Substitutions in an antibody Fv modelled against a bacterial endonuclease

The Fv covered a surface of a bacterial endonuclease formed mainly by a β-strand, a helix near the C-terminus and the loop following that helix. All structures and outcomes were computed, not measured, and are predictions of binding.

Target sequence: MVYWVYILFSVNAQKRYIGQTDDLDRRVREHNDPSHNTMKFTSKHPGPWVLVYSEQYETRSEAMRRERWFKSGRGRAWLDAQGIGRASPPGAD

Starting Fv: VH: QVQLQESGPGLVKPSETLSLTCTVSGFSQTTAPIHWVRQAPGKGLEWLGVIYAATLPYYNTPFTSRLTISVDTSKNQFSLKLSSVTAADTAVYYCARQGQPPLDHWGQGTLVTVSS VL: EIVLTQSPDFQSVTPKEKVTITCRASQSVLDDLHWYQQKPDQSPKLLIKHASTLESGIPSRFSGSGSGTDFTLTINSLEAEDAATYYCQQPGKAPWTFGQGTKLEIK

Predicted complex (target, then binder):
């Protein structure tokens, strides 16, 4: 069974969303479907939501632990240090 | 079974564009980041850049003006283009899959020689 | 850019000996430090991830330690097949960087 930790970015919202799922393609479609999006964060901010990063895991508990790490200050700093959730990397312009 | 295979011309003339393809199988190309790394003969590994999820590249600073990394999801192929090449760009070029996060699978590499 | 400096650049070693390779980072990478082995005419192979975790299929004679800026790769009881170049690598901050490499040869 494959579990995903994934990161979406909306240029219009200038926001990053971090999630976990067992069906990545379906979940991304749900985030971008205004008629069916029940996700509190991404339904309250403009889309489109673009997948910009993901990791695969064998167990849900591994994926949930990694999701919590990405939502922590250290994990967000790591994402920033990679340039994840930006249209271009810092200093590339 | 995860597999990556680089391909492209072995010889490129100075000032022209080096163009390589990485063909992948055994994993979802829309979700696993693909990196490009090169190695000049007798030298160490040099990170060129990455493409996260099909559309978002990040390039190493010296290459930002010359390097393009892209993907064609219909062909399971990642592409590298390096413009305005010189002899300093002669190297073996690798594509590699990112795990969590180290590079856990590498292609066999392809040598590109820049010569008149 | 985070610079990784390995020591030594080259070492001639005898089978069965213990071999130690060091990697120093110019700023802290926490435990985001990985080790690769590259045998002649081959692509690199992941050995150790997150400073100390062996990759699946890697012999237990390999081990890694360290955190922050100072890291060590150890081969306990070297075998002839371990003749290769070893690289440390950090993905803690883009751009990703490799150490300059340590070449081990068999005497």

Numbering ran sequentially along each chain, without an antibody numbering scheme. In the starting model, the heavy-chain loops lay along target strand residues Leu51 to Tyr57 and also reached target Trp4, Leu24, Trp78, Ile84 and Pro89. Light-chain CDR-L3 met the target helix at Trp78, Ala81 and Gln82, largely through backbone hydrogen bonds. Each variant was compared with the parent sequence, meaning the best design at that point, and substitutions were carried forward only where stated.

Heavy-chain Tyr58Asn was computed to be neutral for binding. The CDR-H2 tyrosine had rested against target Pro89, whereas asparagine formed a hydrogen bond to the backbone of target Gln82. The polar contact may have offset the loss of ring packing.

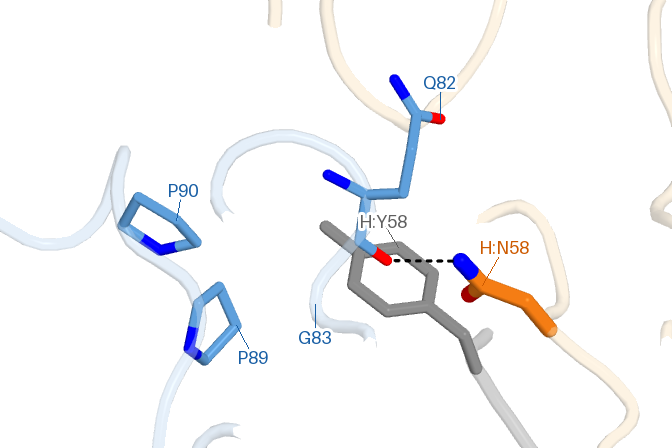
Heavy-chain Tyr58Asn, with the old side chain in gray, the new one in orange and target Gln82, Gly83, Pro89 and Pro90 in blue. Throughout, dashed lines are the polar contacts of just the one model drawn; the discussion ignores those that don't recur across predictions.

For heavy-chain Tyr52Thr/light-chain Pro91Asp, binding was expected to be weaker than that of the parent sequence. Heavy-chain Tyr52 had packed against target Tyr53 and Ile84, and the backbone of light-chain Pro91 had hydrogen-bonded to target Trp78 and Gln82. The variant could not be placed reliably. Removing an aromatic ring or adding a charge near the helix could each have been responsible.

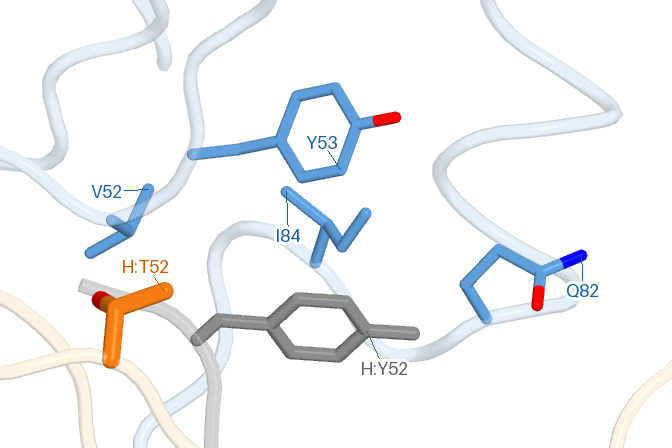
Heavy-chain Tyr52Thr, overlaid on the parent pose, with target Val52, Tyr53, Gln82 and Ile84.

Predicted binding after light-chain Ala94Leu remained comparable. The CDR-L3 alanine had shared a backbone hydrogen bond with target Ala81, while leucine instead packed against target Gln82. Light-chain Lys93 lost contact with target Ala81, but heavy-chain Tyr52 gained a hydrogen bond to target Gln82 and light-chain Leu30 reached target Arg74. The gains and losses apparently balanced.

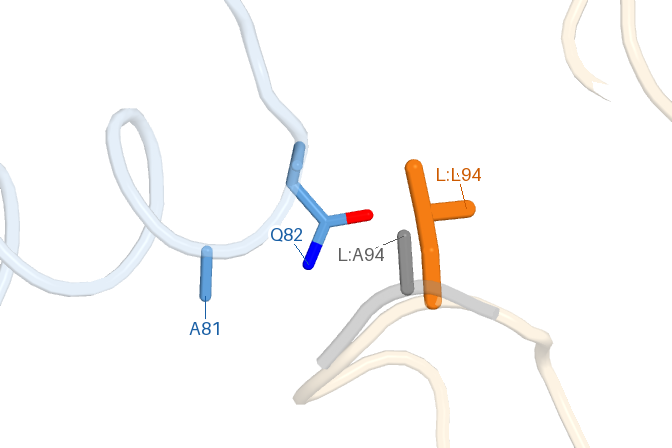
Light-chain Ala94Leu beside target Ala81 and Gln82.

The heavy-chain Leu56Gly/Tyr58Phe variant was predicted to associate with the target less readily than the parent sequence. These CDR-H2 residues had contacted target Val52 and Pro89, respectively, and no dependable pose emerged after their replacement. Glycine removed a nonpolar side chain and may have loosened the loop, while phenylalanine removed a hydroxyl. Neither effect was isolated.

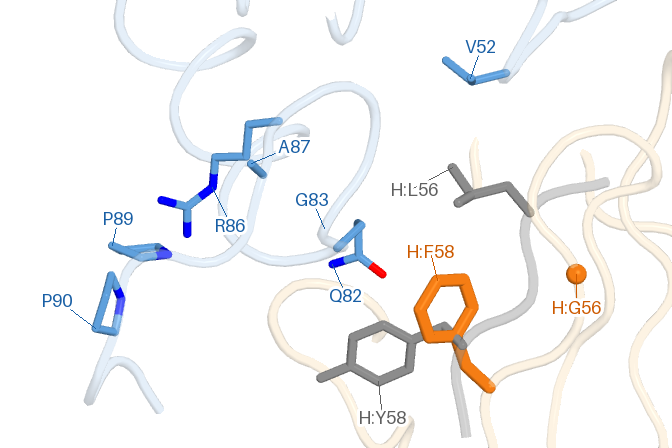
Heavy-chain Leu56Gly/Tyr58Phe with target residues including Val52, Gln82 and Pro89.

Heavy-chain Thr31Ser was computed to be unfavorable for binding. In CDR-H1, threonine had lain against target Trp4 and Leu24 while its backbone hydrogen-bonded to target Ser54. The placement of the variant was uncertain, but because serine lacks only a methyl group, the result suggested that nonpolar contact with this patch mattered.

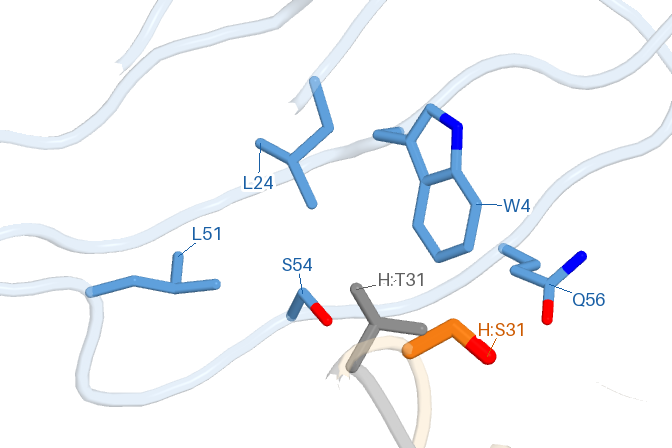
Heavy-chain Thr31Ser, overlaid on the parent pose, near target Trp4, Leu24 and Ser54.

With heavy-chain Gly99Thr, binding was expected to be far stronger than that of the parent sequence. The CDR-H3 glycine had made no persistent contact, whereas threonine packed against target Gln56 and formed a backbone-to-backbone hydrogen bond with it. Target Leu51 gained packing from heavy-chain Thr31 and a hydrogen bond to its backbone from heavy-chain Thr55, although heavy-chain Tyr58 and Pro101 parted from target Pro89 and Trp78, respectively. The β-branched residue may have steadied the loop in a conformation suited to pairing with the strand. The substitution was carried forward.

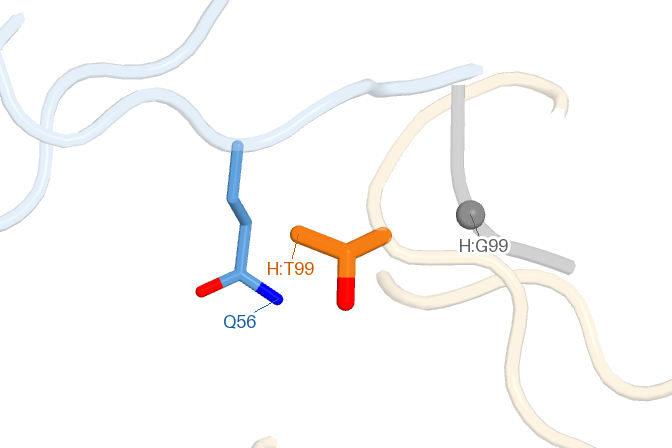
Heavy-chain Gly99Thr beside target Gln56.

After heavy-chain Thr99Asp, predicted binding deteriorated. Aspartate kept neither contact with target Gln56, and the pose shifted. Heavy-chain Gln100 lost its hydrogen bond to the backbone of that residue, and heavy-chain Thr31 left target Leu24 and Leu51. A new salt bridge between light-chain Asp32 and target Arg74 evidently did not compensate. A short, charged side chain seemed poorly suited to holding CDR-H3 against the strand.

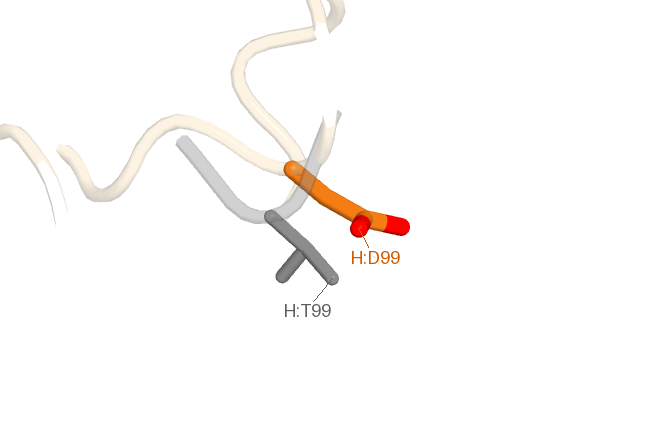
Heavy-chain Thr99Asp, with the parent overlaid on the new pose and no target residue near enough to draw.

The heavy-chain Tyr52Leu variant was predicted to associate far less readily than the parent sequence. Tyrosine had packed against target Tyr53 and Ile84, and with leucine the complex could not be modelled with confidence. Hydrophobicity alone therefore appeared insufficient, and the site probably depended on the flat ring, reach or hydroxyl of tyrosine.

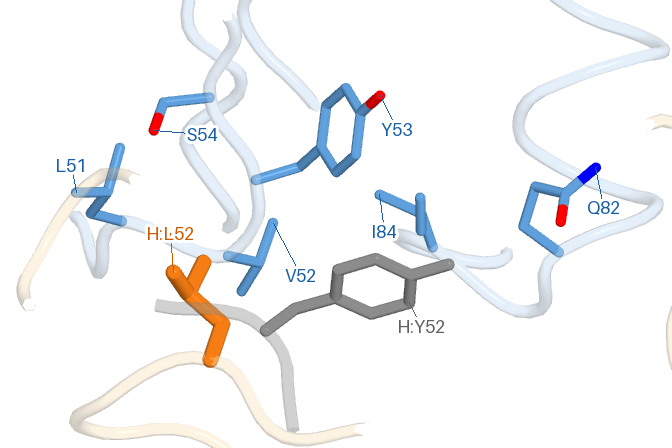
Heavy-chain Tyr52Leu, overlaid on the parent pose, near target Tyr53, Gln82 and Ile84.

Heavy-chain Thr99Gln had little computed effect on binding. Glutamine gave up the packing against target Gln56 but still hydrogen-bonded to its backbone. Heavy-chain Gln100 lost its own bond to that backbone and heavy-chain Thr31 left target Leu51, while light-chain Asp31 gained a salt bridge to target Arg74. Engagement of the strand backbone may be what distinguished threonine and glutamine from glycine and aspartate.

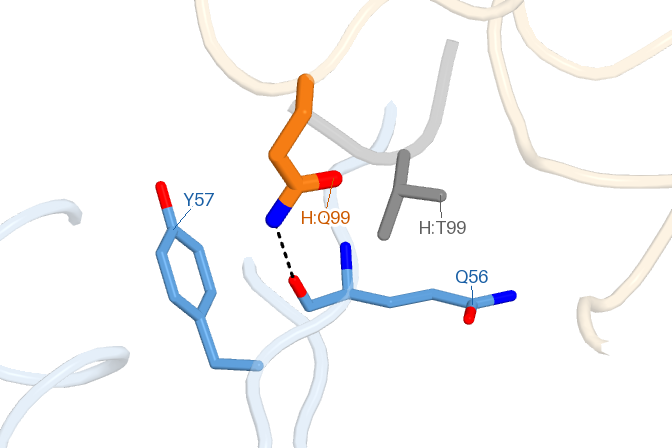
Heavy-chain Thr99Gln beside target Gln56 and Tyr57.

For light-chain Pro91Ser, binding was expected to be stronger than that of the parent sequence. Serine made the same backbone hydrogen bonds to target Trp78 and Gln82 as proline, and heavy-chain Pro101 regained its packing against target Trp78. The benefit thus seemed indirect, perhaps because removing the rigid proline ring let CDR-L3 and CDR-H3 settle against the helix. This variant became the parent sequence.

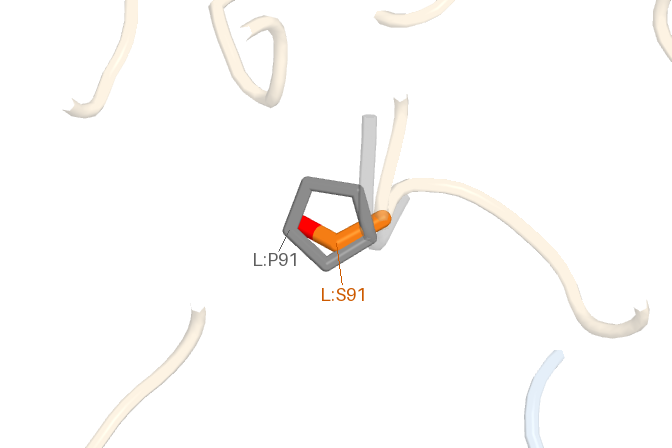
Light-chain Pro91Ser, with no target residue near enough to draw.

Modelled binding after heavy-chain Leu56Asp stayed about the same. Leucine, which in this parent touched target Pro90, gave way to an aspartate with no lasting contact. Heavy-chain Thr31 also lost its contacts with target Leu24 and Ser54, and heavy-chain Pro33 its packing against target Tyr53. The contacts did not explain why these losses were tolerated.

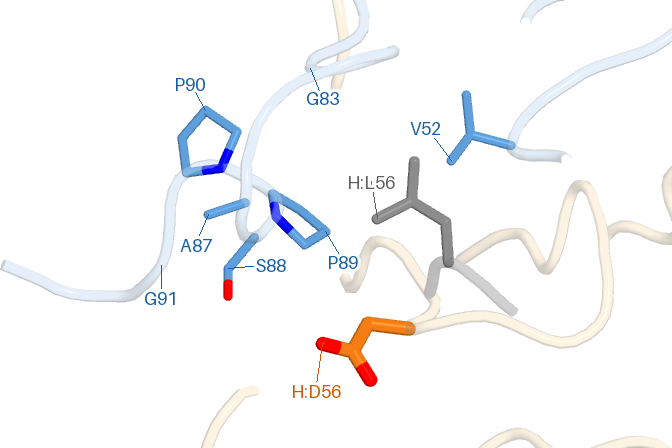
Heavy-chain Leu56Asp with target residues including Val52, Pro89 and Pro90.

The light-chain Ala94Gln variant was predicted to associate as readily as the parent sequence. Both residues formed a backbone hydrogen bond with target Ala81 and lay against target Gln82. As with leucine earlier, a longer side chain appeared to offer nothing beyond alanine.

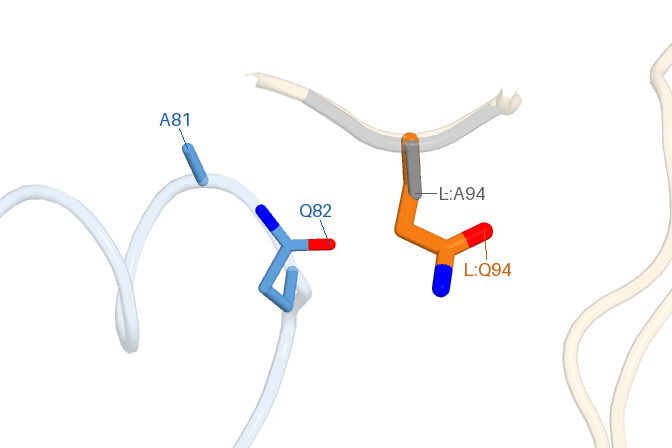
Light-chain Ala94Gln beside target Ala81 and Gln82.

Heavy-chain Thr31Leu was computed to leave binding essentially unchanged. Leucine preserved the packing against target Trp4, Leu24 and Leu51 and the backbone hydrogen bond to target Ser54. Heavy-chain Phe27 and Ala32 gained contacts with target Asp25 and Trp4, respectively, while heavy-chain Thr55 lost its bond to target Leu51. Taken with the serine variant, this suggested that the patch needed some nonpolar bulk and that threonine supplied enough.

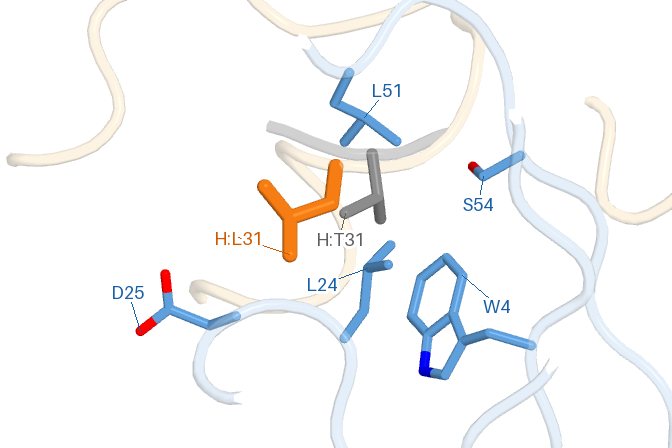
Heavy-chain Thr31Leu with target Trp4, Leu24, Asp25, Leu51 and Ser54.

For light-chain Lys93Asn, expected binding was on par with that of the parent sequence. Lysine had leaned on target Ala81, whereas asparagine only grazed target Ala81 and Gln82. Neither that packing nor the positive charge seemed to contribute much.

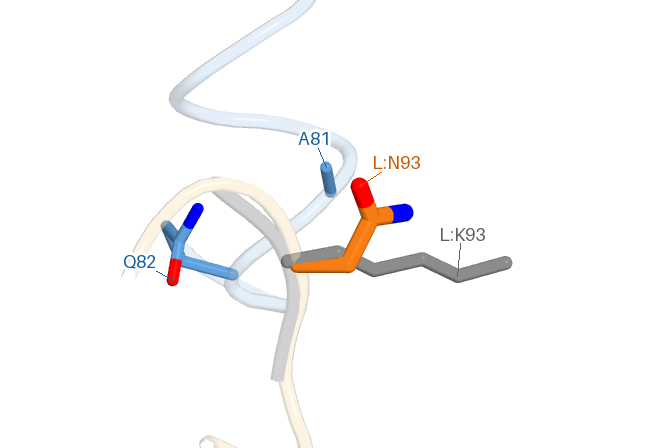
Light-chain Lys93Asn beside target Ala81 and Gln82.

After heavy-chain Leu56Phe, predicted binding remained comparable. The ring packed against target Val50 and Val52, replacing the leucine contact with target Pro90, and heavy-chain Thr55 lost its hydrogen bond to target Leu51. Similar outcomes for leucine, aspartate and phenylalanine pointed to a permissive position.

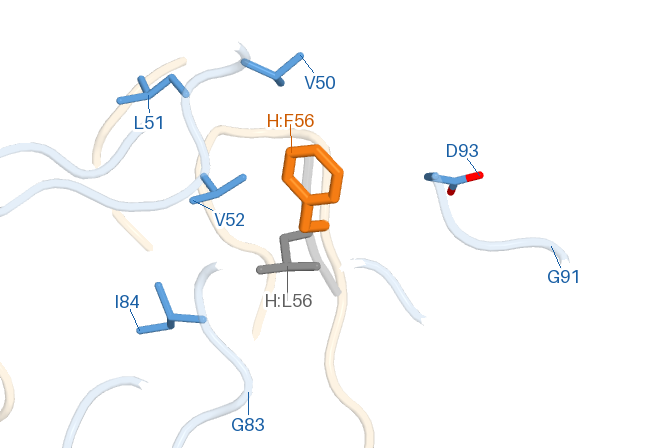
Heavy-chain Leu56Phe with target residues including Val50, Leu51 and Val52.

The light-chain Gly92Lys variant was modelled as associating about as readily as the parent sequence. The hydrogen bond to target Gln82 persisted, presumably because it came from the backbone and required no particular side chain. The bond between heavy-chain Thr55 and target Leu51 was lost without evident cost.

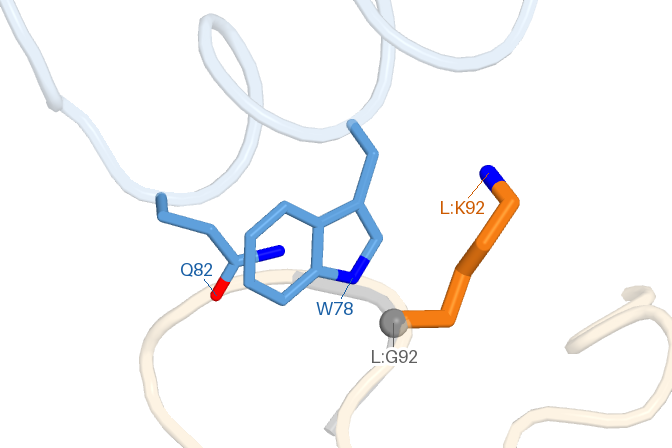
Light-chain Gly92Lys beside target Trp78 and Gln82.

Heavy-chain Pro33Asn/Pro57Thr was computed to be favorable for binding. In CDR-H1, asparagine kept the proline's packing against target Tyr53 and added a hydrogen bond to the backbone of target Ser54. Heavy-chain position 57 made no stable contact before or after, although neighboring Leu56 gained packing against target Ile84. The added bond, a less constrained CDR-H2 or both may have helped, as neither substitution was examined alone. Both were retained.

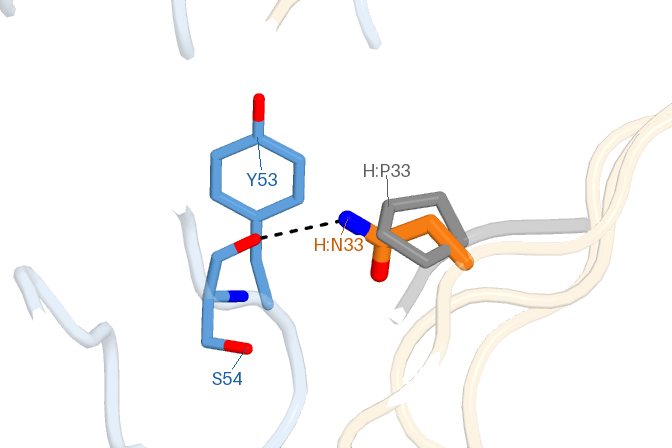
Heavy-chain Pro33Asn beside target Tyr53 and Ser54.

The best design overall combined heavy-chain Pro33Asn/Pro57Thr/Gly99Thr with light-chain Pro91Ser. Its predicted binding was far better than that of the starting Fv, and its interface was modelled with confidence.

Final Fv: VH: QVQLQESGPGLVKPSETLSLTCTVSGFSQTTANIHWVRQAPGKGLEWLGVIYAATLTYYNTPFTSRLTISVDTSKNQFSLKLSSVTAADTAVYYCARQTQPPLDHWGQGTLVTVSS VL: EIVLTQSPDFQSVTPKEKVTITCRASQSVLDDLHWYQQKPDQSPKLLIKHASTLESGIPSRFSGSGSGTDFTLTINSLEAEDAATYYCQQSGKAPWTFGQGTKLEIK

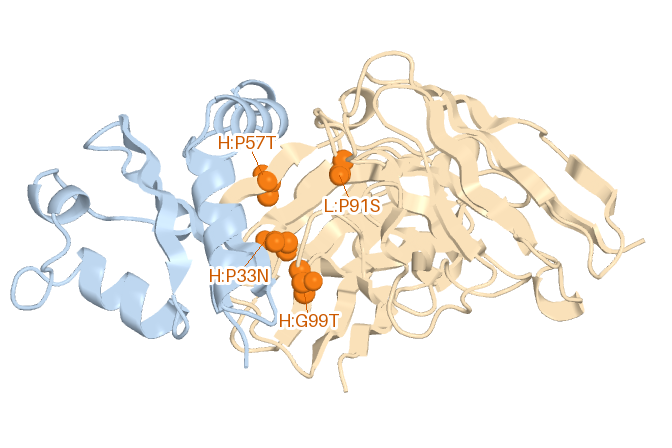
The final complex, with the target in pale blue, the Fv in pale orange and side chains that differ from the start as orange spheres.

Overall, the predictions favored a binder that hydrogen-bonded along the backbone of the target strand while covering the nonpolar side chains nearby. In the heavy chain, this meant threonine or glutamine at position 99 facing target Gln56, tyrosine at position 52 against target Tyr53 and Ile84, and threonine or leucine at position 31 against target Trp4 and Leu24. Heavy-chain Asn33, bonded to target Ser54, was favored in combination with heavy-chain Thr57. Heavy-chain Ala53, Gln98, Gln100 and Pro101 and light-chain Trp96 also lined the interface but were never varied.

At the target helix, the light chain worked mostly through its backbone, with serine preferred to proline at position 91. Light-chain positions 92 to 94 and heavy-chain positions 56 and 58 accepted the single substitutions tried, without predicted gain. The predictions disfavored leucine at heavy-chain position 52 most strongly, and also argued against serine at heavy-chain position 31, aspartate at heavy-chain position 99, and the pairs heavy-chain Leu56Gly/Tyr58Phe and heavy-chain Tyr52Thr/light-chain Pro91Asp.